User: The target is a bacterial carrier domain-containing protein.

Target sequence: MTEQEILDALTRILRDLLADDSIVLTMETRRDDVDGWDSFTYVNFIAVAEMELGVRFSVTDVESFENVGAIVSQAQALRR

Starting nanobody sequence: DVQLVESGGGLVQAGGSLRLSCAASGFTFSESVMYWGRQAPGKGREWVSGINVNIGLTAYASSVKGRFTISRDNAKNTLYLQMNNLKPEDTALYYCARIDFGIRGGKVIEKTHWGQGTQVTVSS

This is the structural model for those sequences.
Amino acid sequence: MTEQEILDALTRILRDLLADDSIVLTMETRRDDVDGWDSFTYVNFIAVAEMELGVRFSVTDVESFENVGAIVSQAQALRR
Amino acid sequence: DVQLVESGGGLVQAGGSLRLSCAASGFTFSESVMYWGRQAPGKGREWVSGINVNIGLTAYASSVKGRFTISRDNAKNTLYLQMNNLKPEDTALYYCARIDFGIRGGKVIEKTHWGQGTQVTVSS
């Protein structure tokens, strides 16, 4: 999958989890940029992303993600 | 069928500790998102703590952070909640829950399975 395809999938996932169709994710988006993206939603978000993309993140990597771009890049690397 | 059986509740003095257990069956535990919730008499349910069992990513309500610790044992299909420095306001029925995610027609679908709960009573 391309970076944009992964980014689009993550955007759809978060929109569904937060019931907010106005959300637009970019490679630079941080969790604090999105209203409602708390720690409970983040646990759900990572689980759904793993399911949708067919990958398994490590907890160390997840704890280091500063923005959506880090998630996209790691997911792309794991899918190859 | 999904089954979630909580244990470890009881009566404890304020400042004390309890460890709750949730025995899980009927699904792939290691690939689940699991939560502890609680409900005080006459009040709504409150999420307490959660864990992505697969990778170990955890979440806590602000009211319990630093006092409660969620963990799991994948070999035993068991979820735990270690509760320290208990307060009377922690008195509630504590239940574990499993959230089953899916995607149908491009939308994220979630279904929550609840346990029956175990009573925790904290006296002053």
């Amino acid at each position: 999958m391309t970076e944009q395809e992964i980014l689009d999938a993550l955007t759809r996932i978060l929109r569904d989890l937060l019931a907010d169709d106005s959300i637009v994710l970019t490679m630079e988006t941080r969790r604090d940029d999105v209203d409602g993206w708390d720690s409970f939603t983040y646990v759900n978000f990572i689980a759904v992303a793993e399911m949708e993309l067919g990958v398994r993140f490590s907890v160390t990597d997840v704890e280091s993600f500063e923005n959506v771009g880090a998630i996209v890049s790691q997911a792309q690397a794991l899918r190859r | 069928d999904v089954q979630l059986v909580e244990s470890g509740g009881g009566l404890v003095q304020a400042g004390g500790s309890l460890r709750l257990s949730c025995a899980a069956s009927g699904f792939t535990f290691s690939e689940s998102v699991m939560y502890w919730g609680r409900q005080a008499p006459g009040k709504g349910r409150e999420w307490v703590s959660g864990i992505n069992v697969n990778i170990g990513l955890t979440a806590y309500a602000s009211s319990v952070k630093g006092r409660f610790t969620i963990s799991r044992d994948n070999a035993k299909n068991t979820l735990y909640l270690q509760m320290n420095n208990l307060k009377p306001e922690d008195t509630a029925l504590y239940y574990c829950a499993r959230i089953d995610f899916g995607i149908r027609g491009g939308k994220v679908i979630e279904k929550t399975h609840w346990g029956q709960g175990t009573q925790v009573t904290v006296s002053s």

All structures and binding outcomes discussed here are computed by a prediction model rather than measured.

The first trial is K107->R in the binder, numbering each chain sequentially. What happens?

Advisor: K107, in CDR3, only grazes target D16. The substitution is predicted to strengthen binding greatly and is carried forward. Arginine forms a salt bridge with D16, probably because its broad guanidinium group reaches the carboxylate more readily, although binder F101 loses contact with target M51.

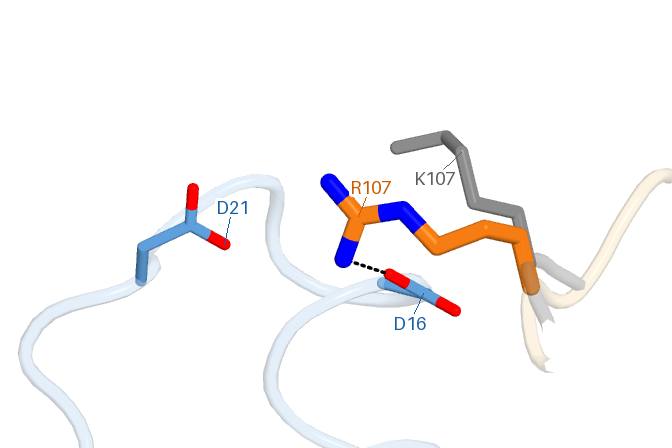
K107->R near target D16 and D21, with the old side chain gray, the new one orange and target residues blue. Here and below, any dashes link polar atoms that lie close in one sampled model; the text counts only contacts that most of the models share.

User: What about Y35->V in CDR1?

Advisor: Y35 rests against target F40 and hydrogen bonds to its backbone and to target N44. The variant is a far poorer predicted binder than the best design so far. Valine still touches F40 but makes neither hydrogen bond. New contacts elsewhere do not compensate, suggesting that tyrosine's reach and hydroxyl matter.

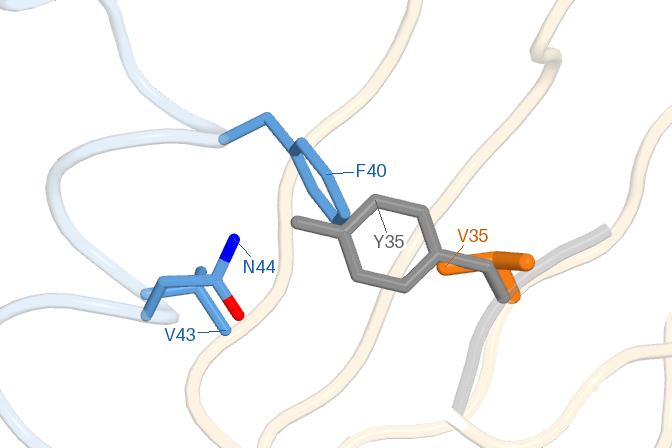
Y35->V with target F40, V43 and N44.

User: How do I55->V and E110->R fare together?

Advisor: I55, in CDR2, lightly touches target I46, E50, F57, V59 and V62, while E110, in CDR3, brushes target L17. The predicted effect is negative. V55 has no stable contact, R110 only skims target L17 and N44, and binder Y35 loses its hydrogen bond to target F40. Neither substitution can be blamed alone.

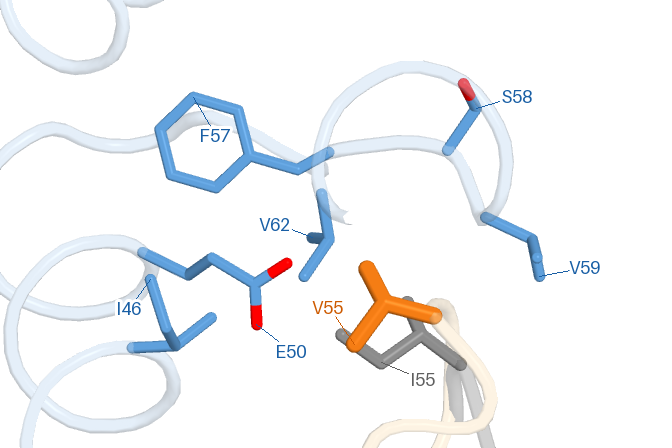
I55->V with target I46, E50, F57, V59 and V62.

User: What does N54->R do in CDR2?

Advisor: N54 lies against target R56. This substitution is computed to be favorable and joins R107 in the best design so far. Arginine keeps that contact, forms a salt bridge with target E50 and hydrogen bonds to the backbone of target F57. Binder I55 and F101 also gain packing. These gains seem to outweigh the nearby positive charge of R56.

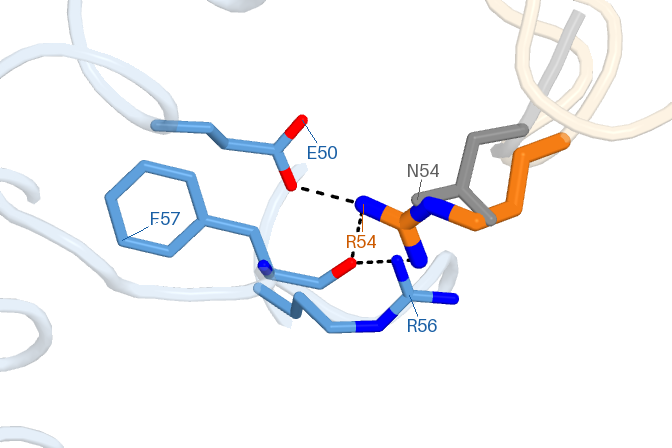
N54->R with target E50, R56 and F57.

User: And R54->G?

Advisor: R54 engages target E50, R56 and F57. Glycine is predicted to weaken binding. It holds none of these partners, binder E31 loses its salt bridge to target R56, and binder I55 leaves target V59 and V62. The arginine may therefore help seat its neighbors.

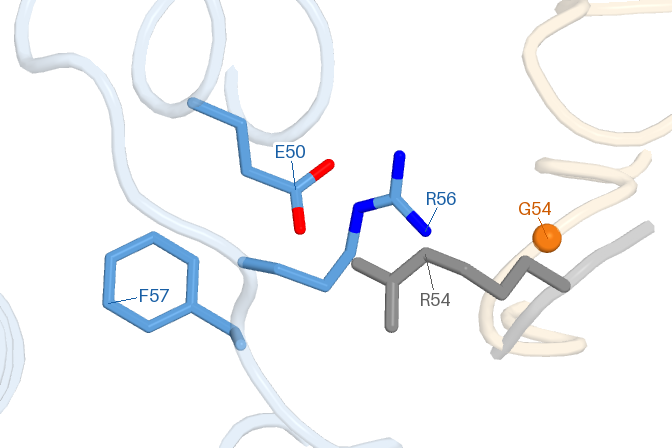
R54->G beside target E50, R56 and F57.

User: What follows from E31->D in CDR1?

Advisor: E31 forms a salt bridge with target R56. The change is predicted to be neutral, so E31 stays. Aspartate makes the same bridge, suggesting that charge matters more than length here.

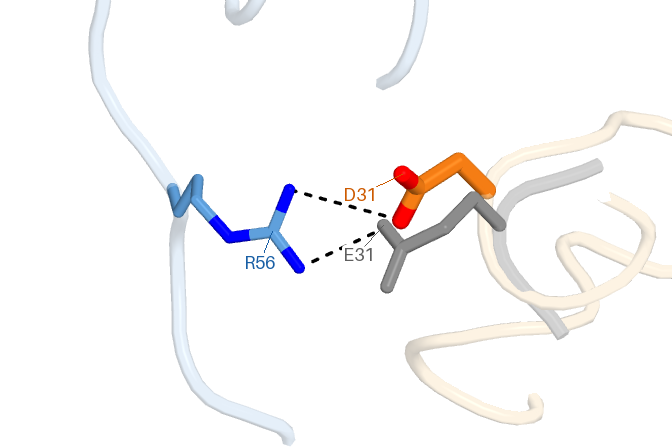
E31->D with target R56.

User: What about G50->F with I103->Y?

Advisor: G50, in CDR2, scarcely meets target F40, and I103, in CDR3, rests on target M51. The pair is predicted to be strongly deleterious. F50 packs against target F40 and V43, while Y103 keeps M51 and hydrogen bonds to target E52. However, binder F101 loses target A47, and binder V108 loses target I13. Added bulk may shift the fit, but this trial cannot separate the two substitutions.

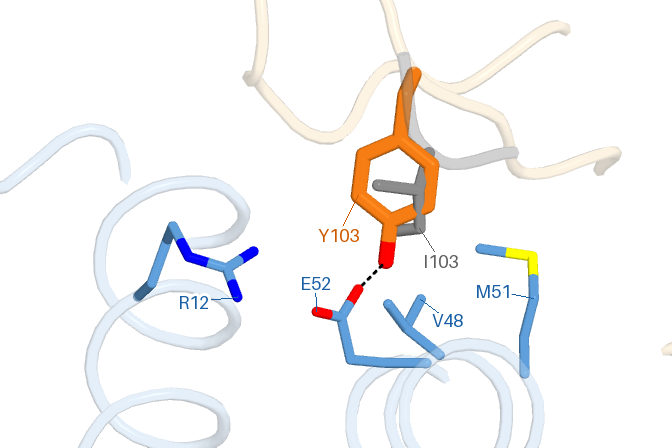
I103->Y with target R12, V48, M51 and E52.

User: How does A59->V in CDR2 compare?

Advisor: A59 sits against target S39 and F40. Valine gives a poorer predicted binder. It adds contact with target V43, but binder L57 loses target Y42 and I46, and binder I55 loses target V62. The branched side chain may wedge this stretch away from the target.

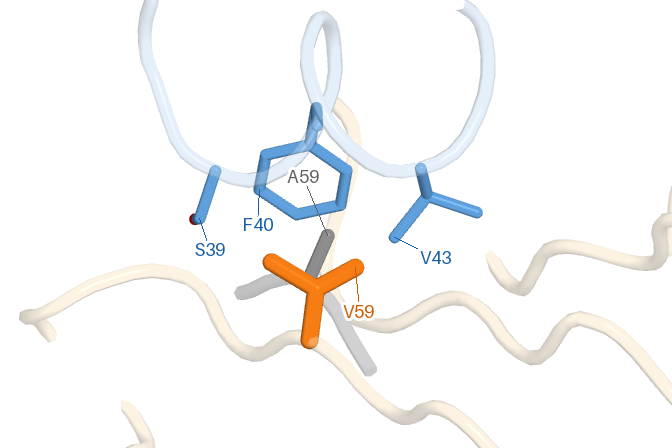
A59->V with target S39, F40 and V43.

User: And I103->M?

Advisor: I103 contacts target M51. Predicted binding is essentially unchanged, and the substitution is not kept. Methionine touches both M51 and target E52, but a nonpolar contact with glutamate probably adds little.

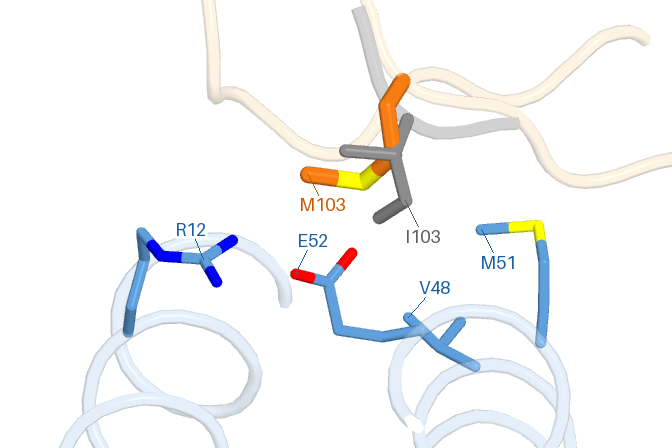
I103->M with target R12, V48, M51 and E52.

User: What happens with F101->E in CDR3?

Advisor: F101 lies along a target helix, against N44, A47, V48 and M51. The predicted effect is strongly negative. Glutamate finds no lasting contact, and binder V108 loses target I13. This largely nonpolar patch likely suits a hydrophobic ring much better than a charge that is costly to remove from water.

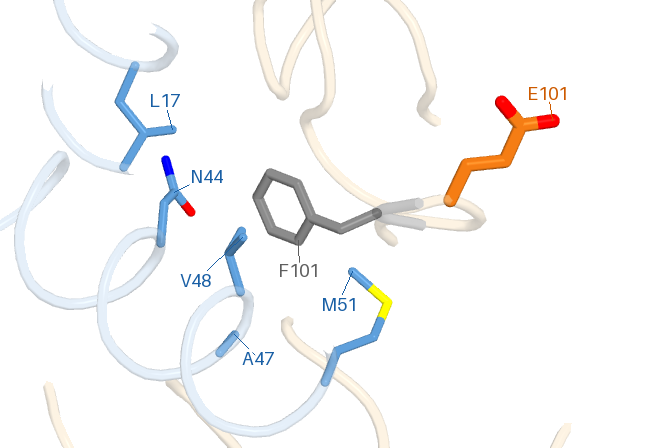
F101->E with target N44, A47, V48 and M51.

User: What about R54->Q?

Advisor: R54 pairs with target E50, leans on R56 and bonds to the F57 backbone. Glutamine is computed to be unfavorable. It retains only the R56 contact, and binder I55 and F101 lose some packing. A new backbone hydrogen bond from binder G106 to target R12 apparently cannot replace arginine's polar contacts.

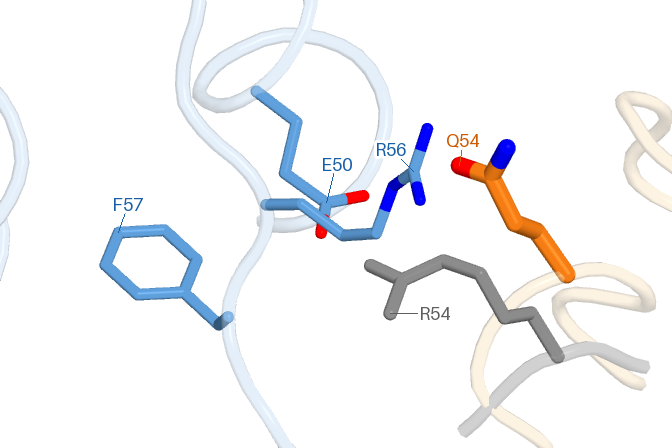
R54->Q with target E50, R56 and F57.

User: How does A59->S fare?

Advisor: A59 touches target S39 and F40. Serine is predicted to be neutral, so alanine stays. Both contacts persist, though binder F101 loses target M51. Alongside the valine result, this suggests that small size is the main requirement.

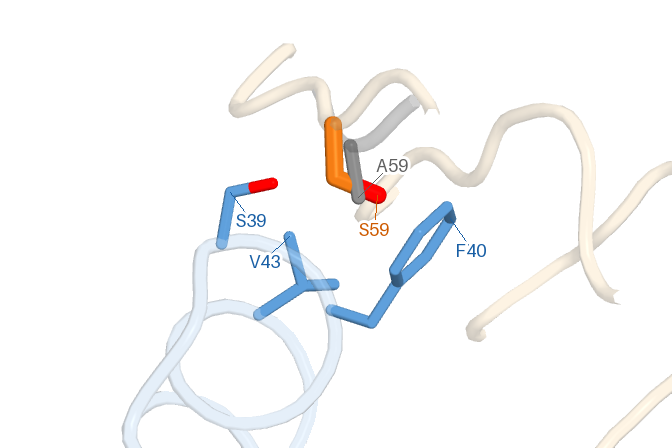
A59->S with target S39, F40 and V43.

User: And V108->L in CDR3?

Advisor: V108 packs against target I13, D16 and V48, and its backbone hydrogen bonds to D16. The predicted effect is negligible, and valine is retained. Leucine trades I13 for target L17 and keeps the rest, while binder F101 and R107 each lose some packing. The preserved backbone bond may explain the tolerance.

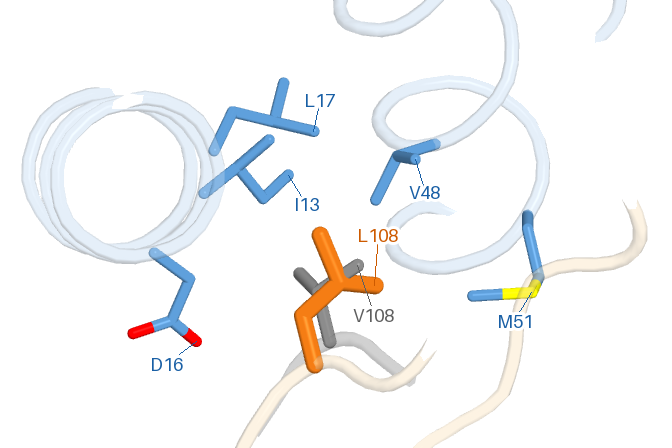
V108->L with target I13, D16, L17 and V48.

User: What do N52->L and I103->Y do together?

Advisor: N52, in CDR2, only brushes target V43 and E50, while I103 rests on target M51. The result is a better predicted binder, and both substitutions join R54 and R107 in the best design so far. L52 packs against target I46 and A47, and Y103 keeps M51 while hydrogen bonding to target E52, though binder V108 loses target I13. Either gain could contribute. Since Y103 makes the same contacts when paired with F50, that earlier setback more plausibly comes from G50->F.

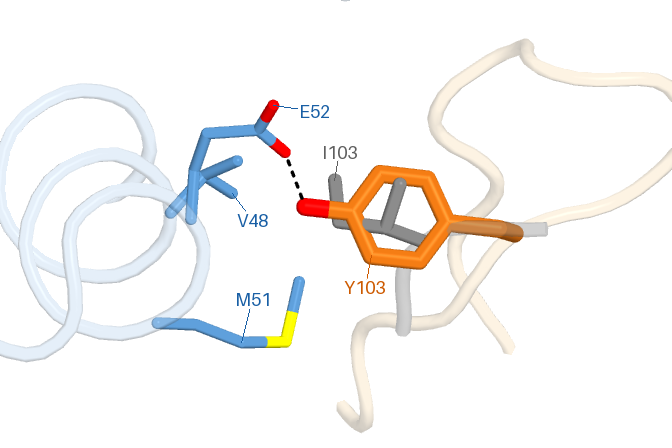
I103->Y with target V48, M51 and E52.

User: What about I55->T with G102->S?

Advisor: I55 now packs against target V59 and V62, and G102, in CDR3, grazes target M51. Together they are predicted to weaken binding. T55 makes only glancing contacts, and S102 still hardly meets M51. Binder Y103 loses its bond to target E52, and binder R107 loses a salt bridge with target D21. Reduced hydrophobic packing at 55 is a plausible cause, but it is not isolated.

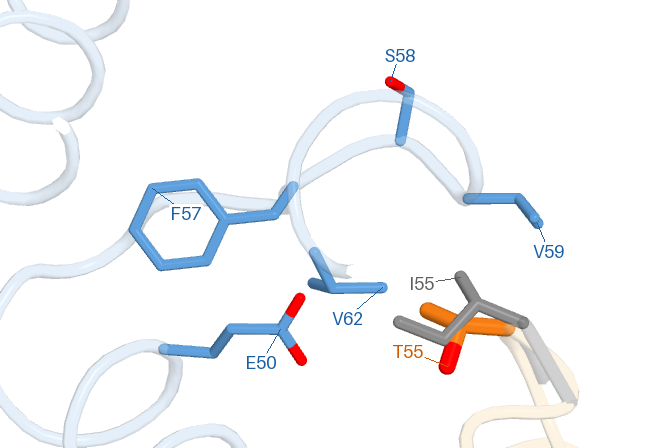
I55->T with target E50, F57, V59 and V62.

User: And R54->Y with V108->T?

Advisor: R54 engages target E50, R56 and F57, while V108 contacts target D16 and V48. The combination is computed to be unfavorable. Tyrosine keeps only R56, whereas threonine holds its contacts and adds a hydrogen bond to D16. Binder Y103 shifts from target M51 and E52 to target R12. Losing arginine's polar contacts would fit the other trials at 54, though T108 may contribute.

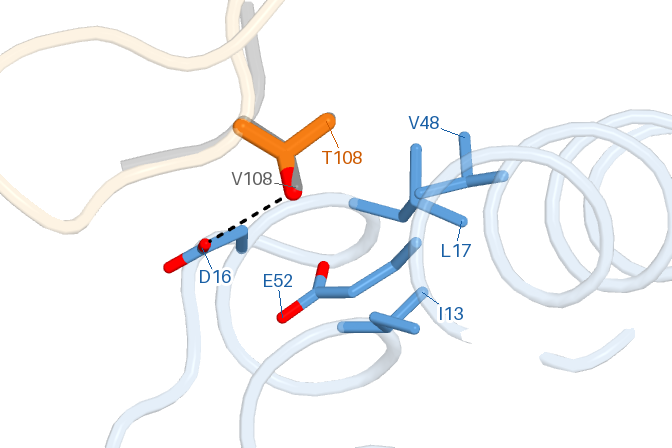
V108->T with target I13, D16, L17 and V48.

User: What does R54->K do?

Advisor: R54 bridges to target E50 and bonds to the F57 backbone while lying against R56. Lysine is predicted to be strongly deleterious. It loses these interactions yet still places a positive charge near R56. Binder Y60 also loses a backbone hydrogen bond to target S39, and binder R107 its bridge to target D21. The site appears to need the shape and hydrogen bonding of guanidinium as well as its charge.

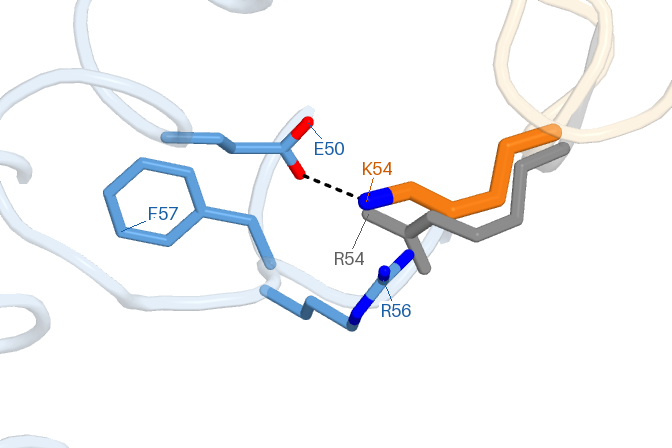
R54->K with target E50, R56 and F57.

User: How about I51->L in CDR2?

Advisor: I51 has only marginal contact with target V43. Predicted binding stays about the same, and isoleucine remains. Leucine is just as peripheral, which probably explains the indifference.

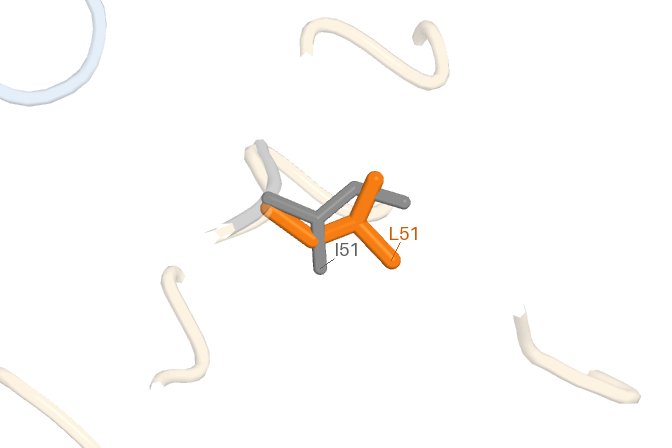
Close-up of I51->L in the binder.

User: What happens with F101->Y?

Advisor: F101 covers target N44, A47, V48 and M51. Tyrosine makes a far poorer predicted binder. It hydrogen bonds to N44 and still touches V48, but leaves A47 and M51. Binder Y103 loses its bond to target E52, and binder R107 loses packing against target D16 and its bridge to D21. Accommodating the hydroxyl may displace the ring and disturb CDR3. As with glutamate, added polarity seems a poor match.

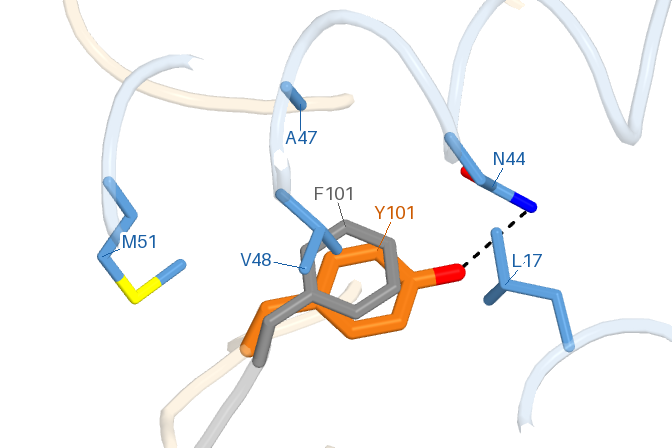
F101->Y with target N44, A47, V48 and M51.

User: Which design ranks highest overall?

Advisor: The design carrying N52->L, N54->R, I103->Y and K107->R is a far better predicted binder than the start, and its interface is modelled with confidence.

Its sequence: DVQLVESGGGLVQAGGSLRLSCAASGFTFSESVMYWGRQAPGKGREWVSGILVRIGLTAYASSVKGRFTISRDNAKNTLYLQMNNLKPEDTALYYCARIDFGYRGGRVIEKTHWGQGTQVTVSS

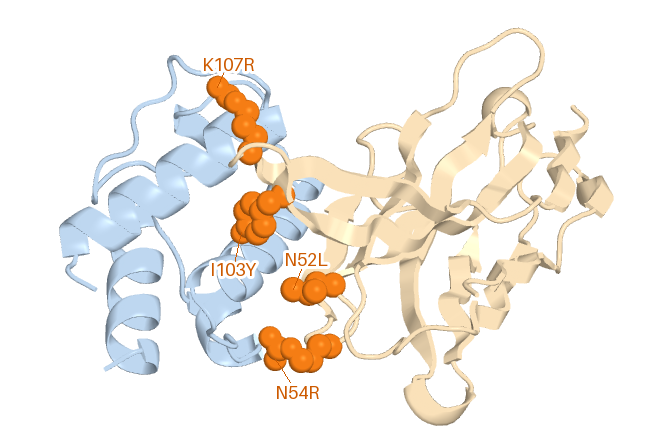
The final complex, with the target pale blue, the binder pale orange and side chains that differ from the start as orange spheres.

User: What does this target want from a binder?

Advisor: The predictions favor hydrophobic packing along the target helix from F40 to M51, with salt bridges on either side. On the binder, phenylalanine at 101 covers the nonpolar patch, and tyrosine at 35 hydrogen bonds to target F40 and N44. Arginine is preferred over lysine both at 54, facing target E50 and the F57 backbone, and at 107, facing target D16 and D21.

Binder L52 and Y103 are favored as a pair. Isoleucine at 55 appears to suit target V59 and V62, though that evidence also comes from paired substitutions. There is more latitude elsewhere in the binder: either acidic residue at 31, alanine or serine at 59, and valine or leucine at 108.

The predictions disfavor polar groups at binder position 101, valine at 35 or 59, replacing arginine at 54 and, less certainly, a bulky ring at 50. An added contact tends not to help predicted binding when it costs several existing ones nearby.